Interviewer: What is the target, and where is the binder meant to sit?

Designer: It is a DUF4411 family protein from Micrococcales. The binder, a nanobody, is modelled against a surface where helices, loops and short stretches of strand meet. Every structure and outcome here is a computed prediction, untested by experiment.

Interviewer: The target sequence is: MNGGPGLFEIEARYCIDTNVLVSFLSESDAEYYGADIFPEHWALIERLVTSGEMVAPRQIEYELTGHAKKHAKIGLWLRRNDHMFRDLGGSDELRLAKAIVNKYDAYGRNTNYLGDLEVMVLAGARGLTVVSMEVGLQQAGQRRPKIPNVCADFGIACLSVSGFLRAEKQLAK

The starting nanobody is: EVQLVESGGGLVQAGESLRLSCAASGSSGSFNLQGWYRQPPGKQREGVAAITALGIEIYAESVKGRFAISKANAKNTVYLQMNSLRPEDTAVYYCKVRHNPVNYWGQGTQVTVSS

Predicted structure:
Amino acid sequence: MNGGPGLFEIEARYCIDTNVLVSFLSESDAEYYGADIFPEHWALIERLVTSGEMVAPRQIEYELTGHAKKHAKIGLWLRRNDHMFRDLGGSDELRLAKAIVNKYDAYGRNTNYLGDLEVMVLAGARGLTVVSMEVGLQQAGQRRPKIPNVCADFGIACLSVSGFLRAEKQLAK
Amino acid sequence: EVQLVESGGGLVQAGESLRLSCAASGSSGSFNLQGWYRQPPGKQREGVAAITALGIEIYAESVKGRFAISKANAKNTVYLQMNSLRPEDTAVYYCKVRHNPVNYWGQGTQVTVSS
Repeated sequence: MNGGPGLFEIEARYCIDTNVLVSFLSESDAEYYGADIFPEHWALIERLVTSGEMVAPRQIEYELTGHAKKHAKIGLWLRRNDHMFRDLGGSDELRLAKAIVNKYDAYGRNTNYLGDLEVMVLAGARGLTVVSMEVGLQQAGQRRPKIPNVCADFGIACLSVSGFLRAEKQLAK
Repeated sequence: EVQLVESGGGLVQAGESLRLSCAASGSSGSFNLQGWYRQPPGKQREGVAAITALGIEIYAESVKGRFAISKANAKNTVYLQMNSLRPEDTAVYYCKVRHNPVNYWGQGTQVTVSS
């Protein structure tokens, strides 16, 4: 059990995945939440990261590095915001990861889902809200349940990007 | 609009025990995190112990083996059992609950451990 400062987050409320950050940072693609179209939403994310309220597991940093060649803002973001990324590896985190993988084995067999798994594990282990672009509909033929479905099954709070924005708008009132 | 009522603080001798309680009202939902933080005299607030909705218990290294966190969901109450108290445990202890996405804090209860 690790009792260091990273486990006791005074301010942390949200855990964010790669696709949300890419969506806000991309200027060249038809992304749902591009910063050039919605600068006030990006300013909110910047403020939450700066305040320590929004965090992500280290795996998300790795995934974002892969995007930095295509989206220059992502590289700048990573240099400014290395403090938002959290290492995982405590026994409770491993136990939760195993529990998820035991129930939804796709998350253990495909390394493309490692970031998704770590986001849910960090949020569950530290009581944070996952912010995800994934839609929670279960359809016939799906190979894995989506992040909102897994979160609901494991009692992990999860919001869509629009739900996150609404929640923050209500709090600012 | 969650309201937190802390109790159980006080003055004790080193080596003794105290049990802190934090009752929450004003919420119809479950909490994602319930825990205890403390602010020692002249220092920044620091985490002591927390328990998540999943039952994961988190402890600061300085209190492992001496403190135990627990909760009673039916009462919306989180407890901190503090054993083998030391003068360096002297602090204002704050209850924190998270009803996502909002953190709520108690007003604090003083714990003083004399040598």

Numbering runs sequentially along each chain, with no antibody scheme. How do the two meet?

Designer: The nanobody's CDR2 lies against target F8, D92, L96 and G124 to R126. CDR3 hydrogen-bonds to target I10, A12, R13, G127 and T129, and rests on A167 and L171. Framework Y37 covers target F8 and I10.

Interviewer: The starting nanobody is our working design, and substitutions always refer to the binder. T52 rests on target R126, while E57 grazes target D92. Can T52->I + E57->V be regarded as beneficial for engaging the target?

Designer: No, it is predicted to be detrimental. The candidate has no reliable pose, so there are no new contacts to explain why.

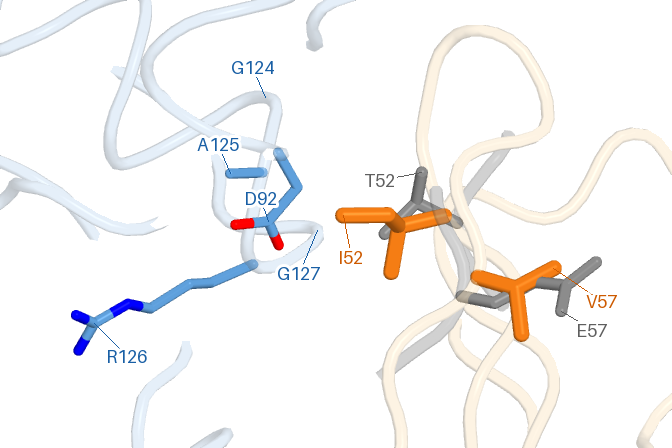
T52->I + E57->V near target D92 and R126, with old side chains gray, new ones orange and target residues blue. In every panel, a dashed line is a polar contact in that particular model; the description keeps to bonds found in a majority of the models.

Interviewer: I56 lies against target D92 and A125, and I58 against target F8. With I56->G + I58->V, would you call the result a stronger or weaker binder?

Designer: Weaker, by prediction, and its placement is uncertain. Both substitutions remove nonpolar surface, which may leave CDR2 too little to rest on the target.

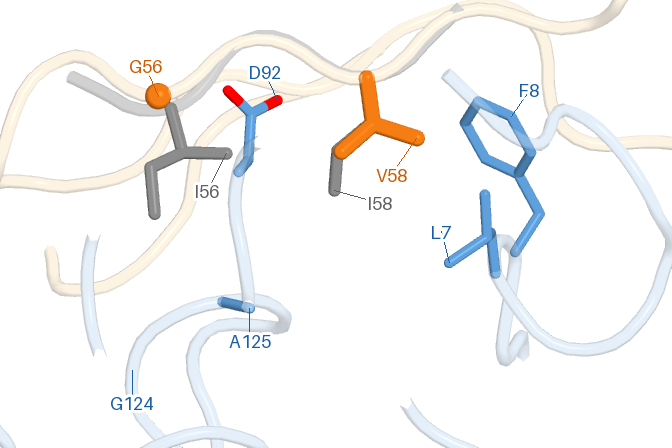
I56->G + I58->V laid onto the earlier pose, near target F8, D92 and A125.

Interviewer: A50 just brushes target F8, and L54 sits on target L96 and G124. How does A50->M + L54->E stack up against the working design?

Designer: Behind it in predicted binding, with no dependable pose. A charge beside the target's leucine could be costly, though the larger methionine may also crowd the interface.

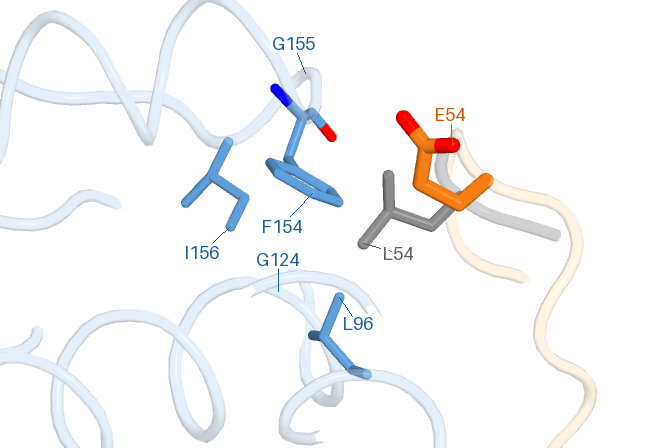
L54->E laid onto the earlier pose, near target L96, G124 and I156.

Interviewer: L54 still meets target L96 and G124. P101 rests on target A167 and L171, and its backbone hydrogen-bonds to target R13. Frankly, is L54->W + P101->N bad news for binding?

Designer: Yes, predicted binding suffers, and no convincing arrangement emerges. Tryptophan may be too bulky, or asparagine may fit poorly, but the two effects cannot be separated.

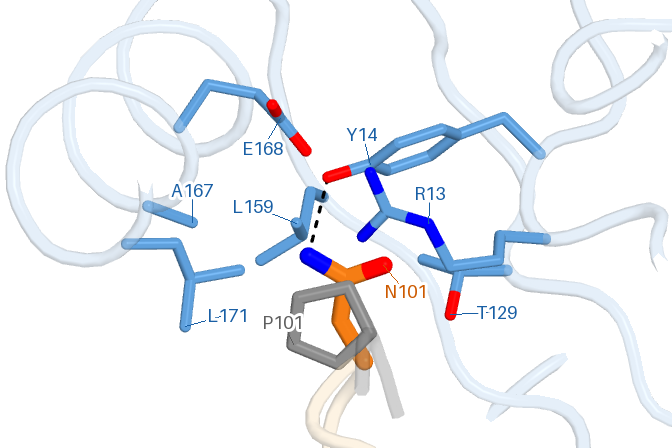
P101->N near target R13, T129, A167 and L171.

Interviewer: Take P101 again, with those same contacts, and E57 at the edge of target D92. Can E57->H + P101->G be considered beneficial?

Designer: Yes, the predicted gain is large, and this becomes the working design. H57 still only grazes target D92, while the G101 backbone bonds to target T129 as well as R13. Binder N32 gains a hydrogen bond to the target G127 backbone and contact with A157, and binder L33 settles on G127. Binder Y37 and K96 lose their contacts with target I10, and binder N100 its bond to T129. Glycine may let the loop seat differently, although histidine could share the credit.

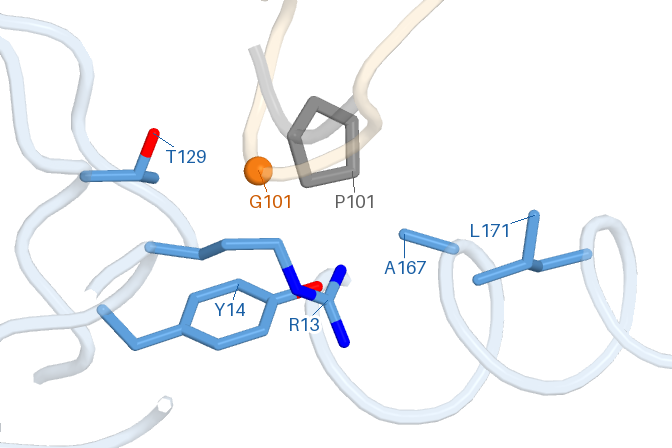
P101->G near target R13, Y14 and T129.

Interviewer: T52 now skims target G124 to G127, and G101 has its backbone bonds to target R13 and T129. Would T52->V + G101->T make a stronger or weaker binder?

Designer: Neither; predicted binding is comparable, and the working design stays. The pose differs, however, with V52 on target L114 and T101 on target E61, Y62 and T65. The tie therefore says little about whether the original site accepts these residues.

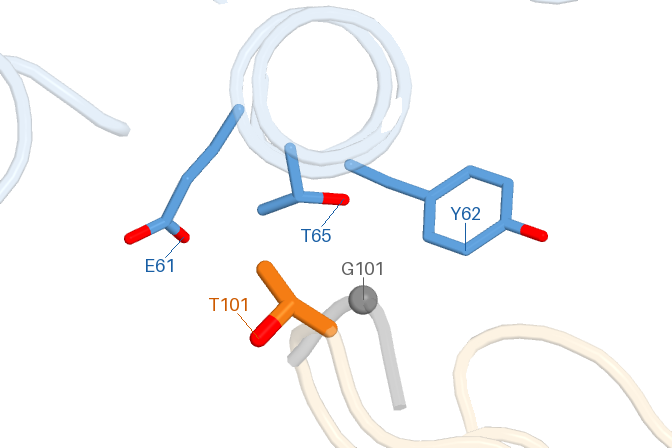
G101->T near target E61, Y62 and T65, with the old binder laid onto the new pose.

Interviewer: I58 leans on target F8, and N100 on target L159. How does I58->R + N100->G compare with the working design?

Designer: It falls behind in predicted binding. R58 contacts target L7 and F8 and forms a salt bridge with D92. G100 has no lasting contact, and binder G101 loses its bond to target T129. A loosened CDR3 may outweigh the new charge pair.

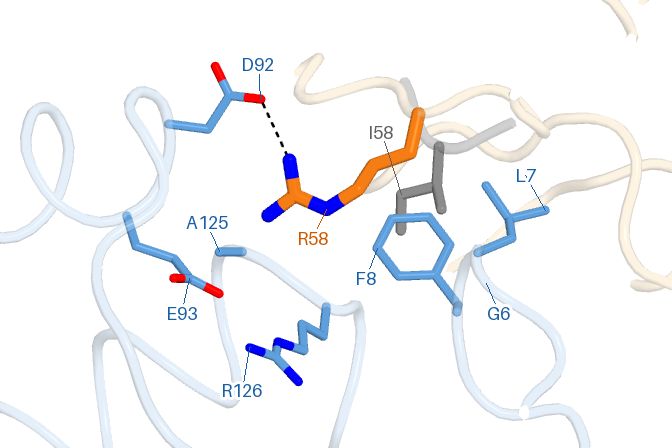
I58->R near target L7, F8 and D92.

Interviewer: L54 touches target L96 and G124, and N100 touches target L159. Honestly, is L54->Y + N100->M bad news?

Designer: No, the prediction is neutral, and neither is carried forward. Y54 meets target L96 and F154, M100 meets target A157 and L159, and binder Y37 regains target I10. These mostly nonpolar patches seem to accommodate the larger residues without a net reward.

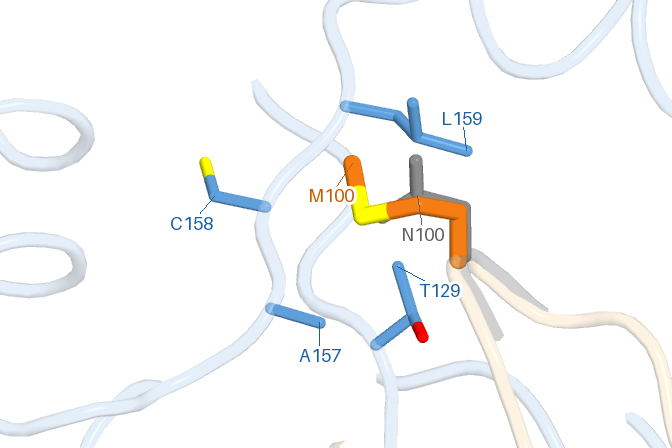
N100->M near target T129, A157 and L159.

Interviewer: I56 sits on target D92 and A125, and V102 on target L171. Can I56->F + V102->I be regarded as helpful?

Designer: Yes, it is predicted to be beneficial, and both join the working design. Each keeps its old partners, while F56 adds target L96 and G124, and I102 adds target A167. Binder Y37 regains target I10, and binder N103 leaves target R13. The larger hydrophobic side chains plausibly cover the target's helices more fully.

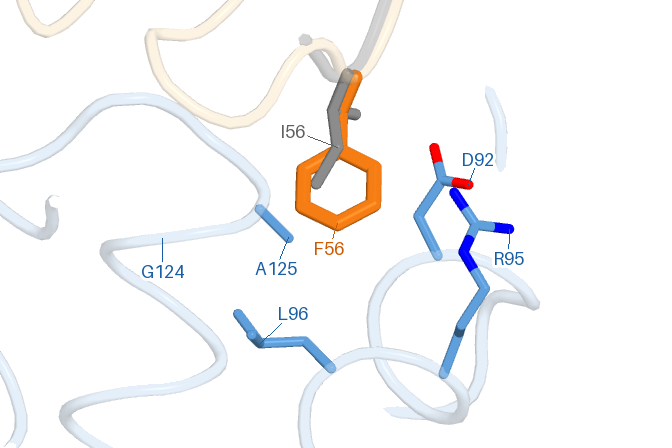
I56->F near target D92, L96, G124 and A125.

Interviewer: I58 now contacts target F8 and R126, and G101 bonds to target R13 and T129. Is the binder stronger or weaker with I58->V + G101->I?

Designer: Much weaker, as modelled. V58 loses steady contact. I101 keeps the bond to target R13 and presses on Y14, T129, A167 and L171, but its T129 bond goes. Binder N32 and L33 come off target G127, with N32 also leaving A157 and bonding to T129 instead. Bulk at 101 may gain local packing at the expense of the overall fit.

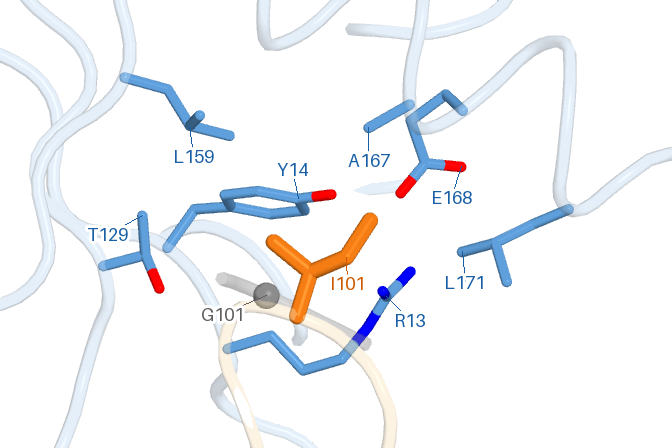
G101->I near target Y14, T129, A167 and L171.

Interviewer: L33 rests on target G127, and T52 on target R126 and G127. Where does L33->R + T52->P stand against the working design?

Designer: Far behind it in predicted binding, without a credible pose. Arginine brings bulk and positive charge near target R126, and proline could distort CDR2. Either might spoil the close approach to this target loop.

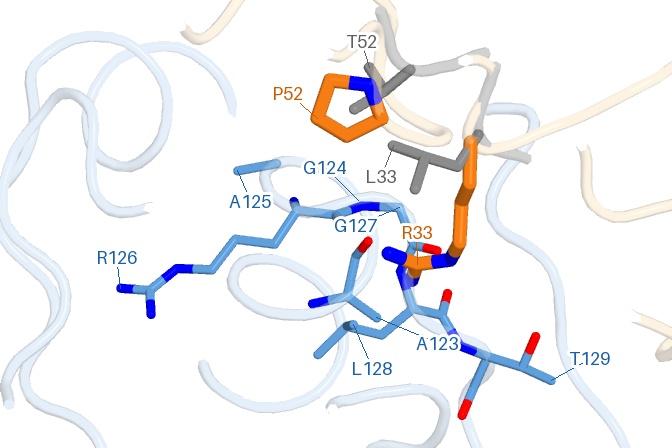
L33->R + T52->P laid onto the earlier pose, near target R126 and G127.

Interviewer: A50 now sits against target F8, and F56 spans target D92, L96, G124 and A125. Plainly, is A50->G + F56->Y bad news?

Designer: Yes, binding is expected to suffer. G50 makes no stable contact, and Y56 keeps only target D92 and A125. Binder L33 also loses target G127, and binder I58 loses R126. The missing methyl group may leave a gap, and the added hydroxyl may shift the ring.

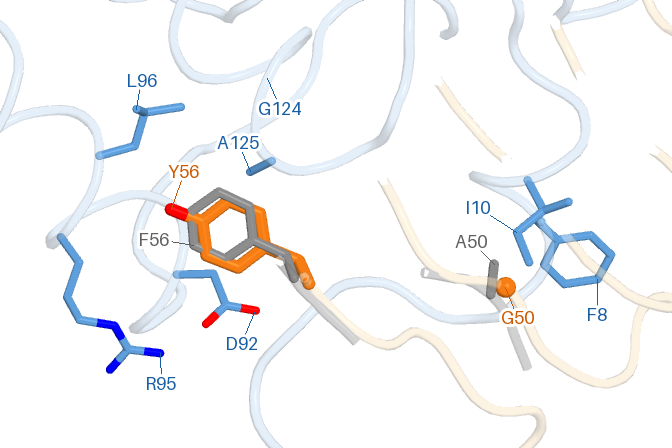
A50->G + F56->Y near target F8, D92, L96 and A125.

Interviewer: A53 scarcely reaches target G155. R98 hydrogen-bonds to the backbone of target A12 and G127 and lies along R13. Can A53->L + R98->T be counted as beneficial?

Designer: No, it is computed to be detrimental. L53 gains firmer contact with target G155, but T98 has no consistent partner. Threonine is probably too short to reach, and extra packing elsewhere apparently fails to compensate.

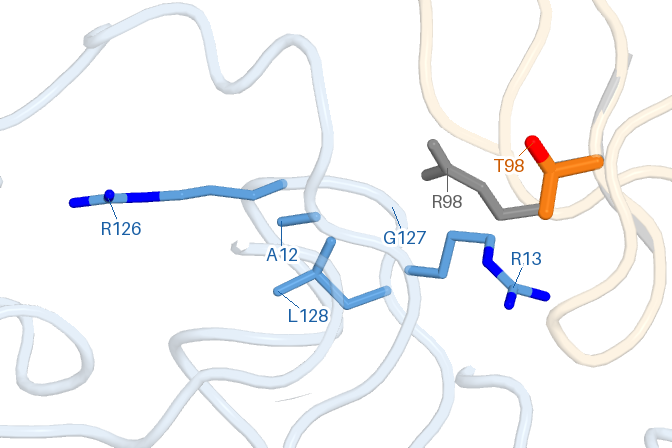
R98->T near target A12, R13 and G127.

Interviewer: L54 now nestles among target L96, G155 and I156, while F56 covers target D92, L96, G124 and A125. Would you call L54->F + F56->Q stronger or weaker?

Designer: Weaker, in the prediction. F54 retains only target L96, Q56 retains target D92 and A125, and binder I58 loses target R126. Leucine and phenylalanine seem to match this patch better in shape and hydrophobicity.

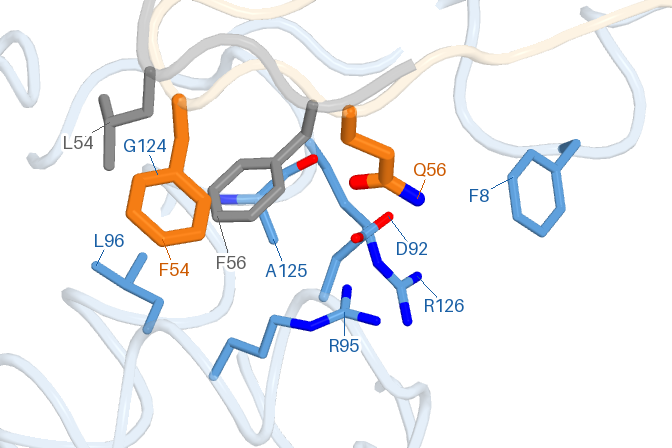
L54->F + F56->Q near target D92, L96 and A125.

Interviewer: L54 has those same neighbours, and I102 rests on target A167 and L171. How does L54->E + I102->T measure up?

Designer: Far behind the working design in predicted binding, with no trustworthy placement. Both put polar groups against nonpolar surface, where shedding water probably costs more than it returns.

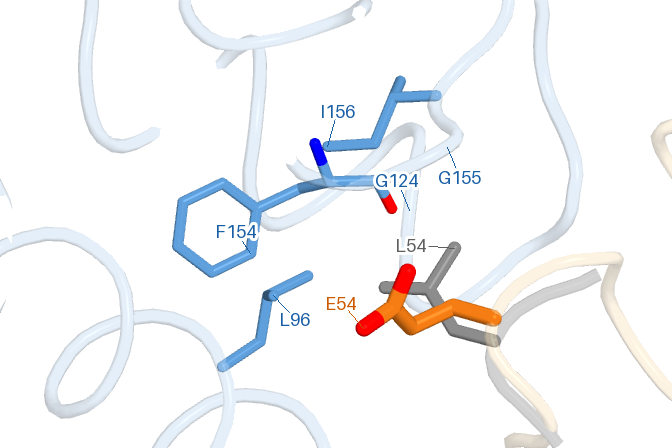
L54->E near target L96, G155 and I156.

Interviewer: F56 covers the patch around target L96, and R98 links target A12, R13 and G127. Bluntly, is F56->I + R98->F bad news?

Designer: Yes, predicted binding suffers badly, and the pose is unresolved. Isoleucine presumably gives up the ring's reach, while a rigid phenylalanine may suit the polar backbone around position 98 poorly.

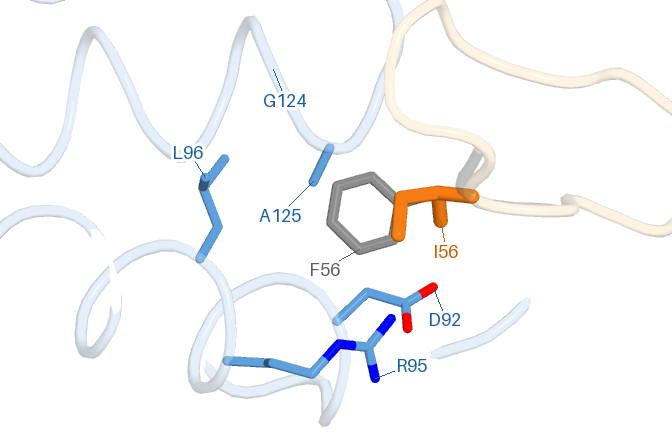
F56->I laid onto the earlier pose, near target D92, L96 and A125.

Interviewer: L33 and T52 both meet target G127, and T52 also meets target R126. Can L33->Y + T52->G be regarded as beneficial?

Designer: No, it is predicted to be strongly detrimental. With no settled pose, I can only infer that tyrosine may crowd the target loop while glycine removes support beside it.

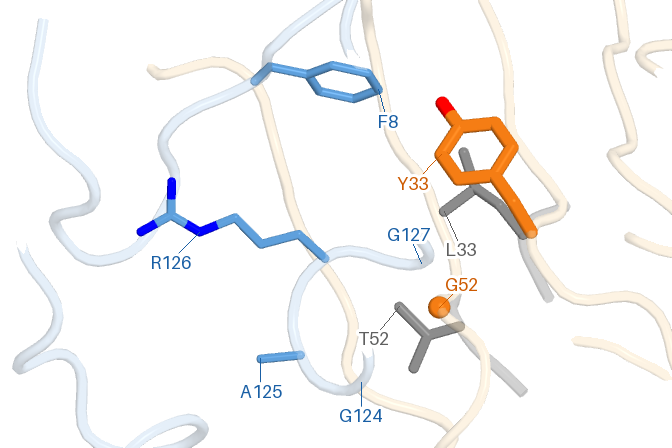
L33->Y + T52->G laid onto the earlier pose, near target R126 and G127.

Interviewer: I58 contacts target F8 and R126. R98 bonds to the target backbone at A12 and G127 and lies against R13. Would I58->R + R98->Q give a stronger or weaker binder?

Designer: Stronger, by prediction, so it becomes the working design. R58 keeps target F8 and forms a salt bridge with E93, despite the like charge of target R126 nearby. Q98 stays on target R13 without the backbone bonds, and binder F56 loses target G124. The salt bridge may help, and glutamine may ease repulsion near R13. I58->R also appears in the losing candidate with N100->G, so its partner substitution or surroundings seem to matter.

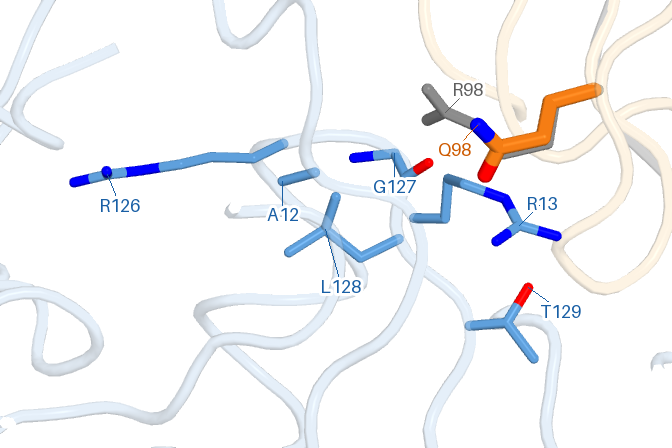
R98->Q near target A12, R13 and G127.

Interviewer: Which design comes out best overall?

Designer: That one, with predicted binding far better than at the start and a confidently modelled interface. It carries I56->F + E57->H + I58->R + R98->Q + P101->G + V102->I.

Its sequence is: EVQLVESGGGLVQAGESLRLSCAASGSSGSFNLQGWYRQPPGKQREGVAAITALGFHRYAESVKGRFAISKANAKNTVYLQMNSLRPEDTAVYYCKVQHNGINYWGQGTQVTVSS

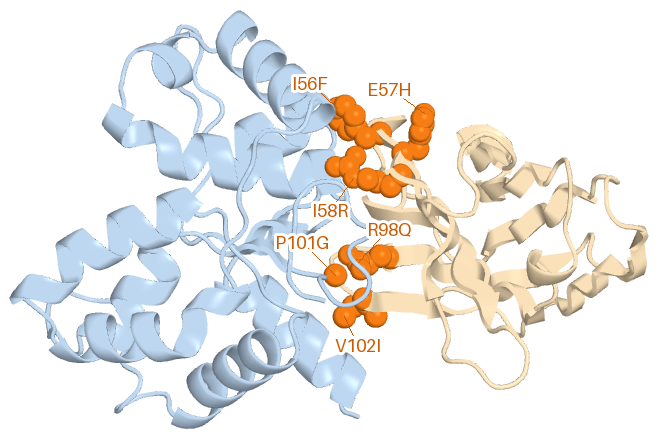
The whole final complex, with the target pale blue, the binder pale orange and side chains that differ from the start as orange spheres.

Interviewer: So what does this target want from a binder?

Designer: The substitutions come in pairs, so individual preferences are inferences. The predictions favor hydrophobic cover: binder L54 and F56 around target L96, binder I102 on target A167 and L171, and binder Y37 and A50 on target F8.

They also favor a close fit at target G127, supplied by binder N32, L33 and T52. In CDR3, they favor glycine at 101, its backbone bonded to target R13 and T129, and a side chain at 100 that reaches target L159. Arginine at 58, near target E93, does well alongside a neutral glutamine at 98 that still reaches target R13.

They argue against negative charge at 54, more polar residues at 56 or 102, bulk at 101, replacing L33 and T52 together, and trimming positions 50, 56 or 100 to glycine.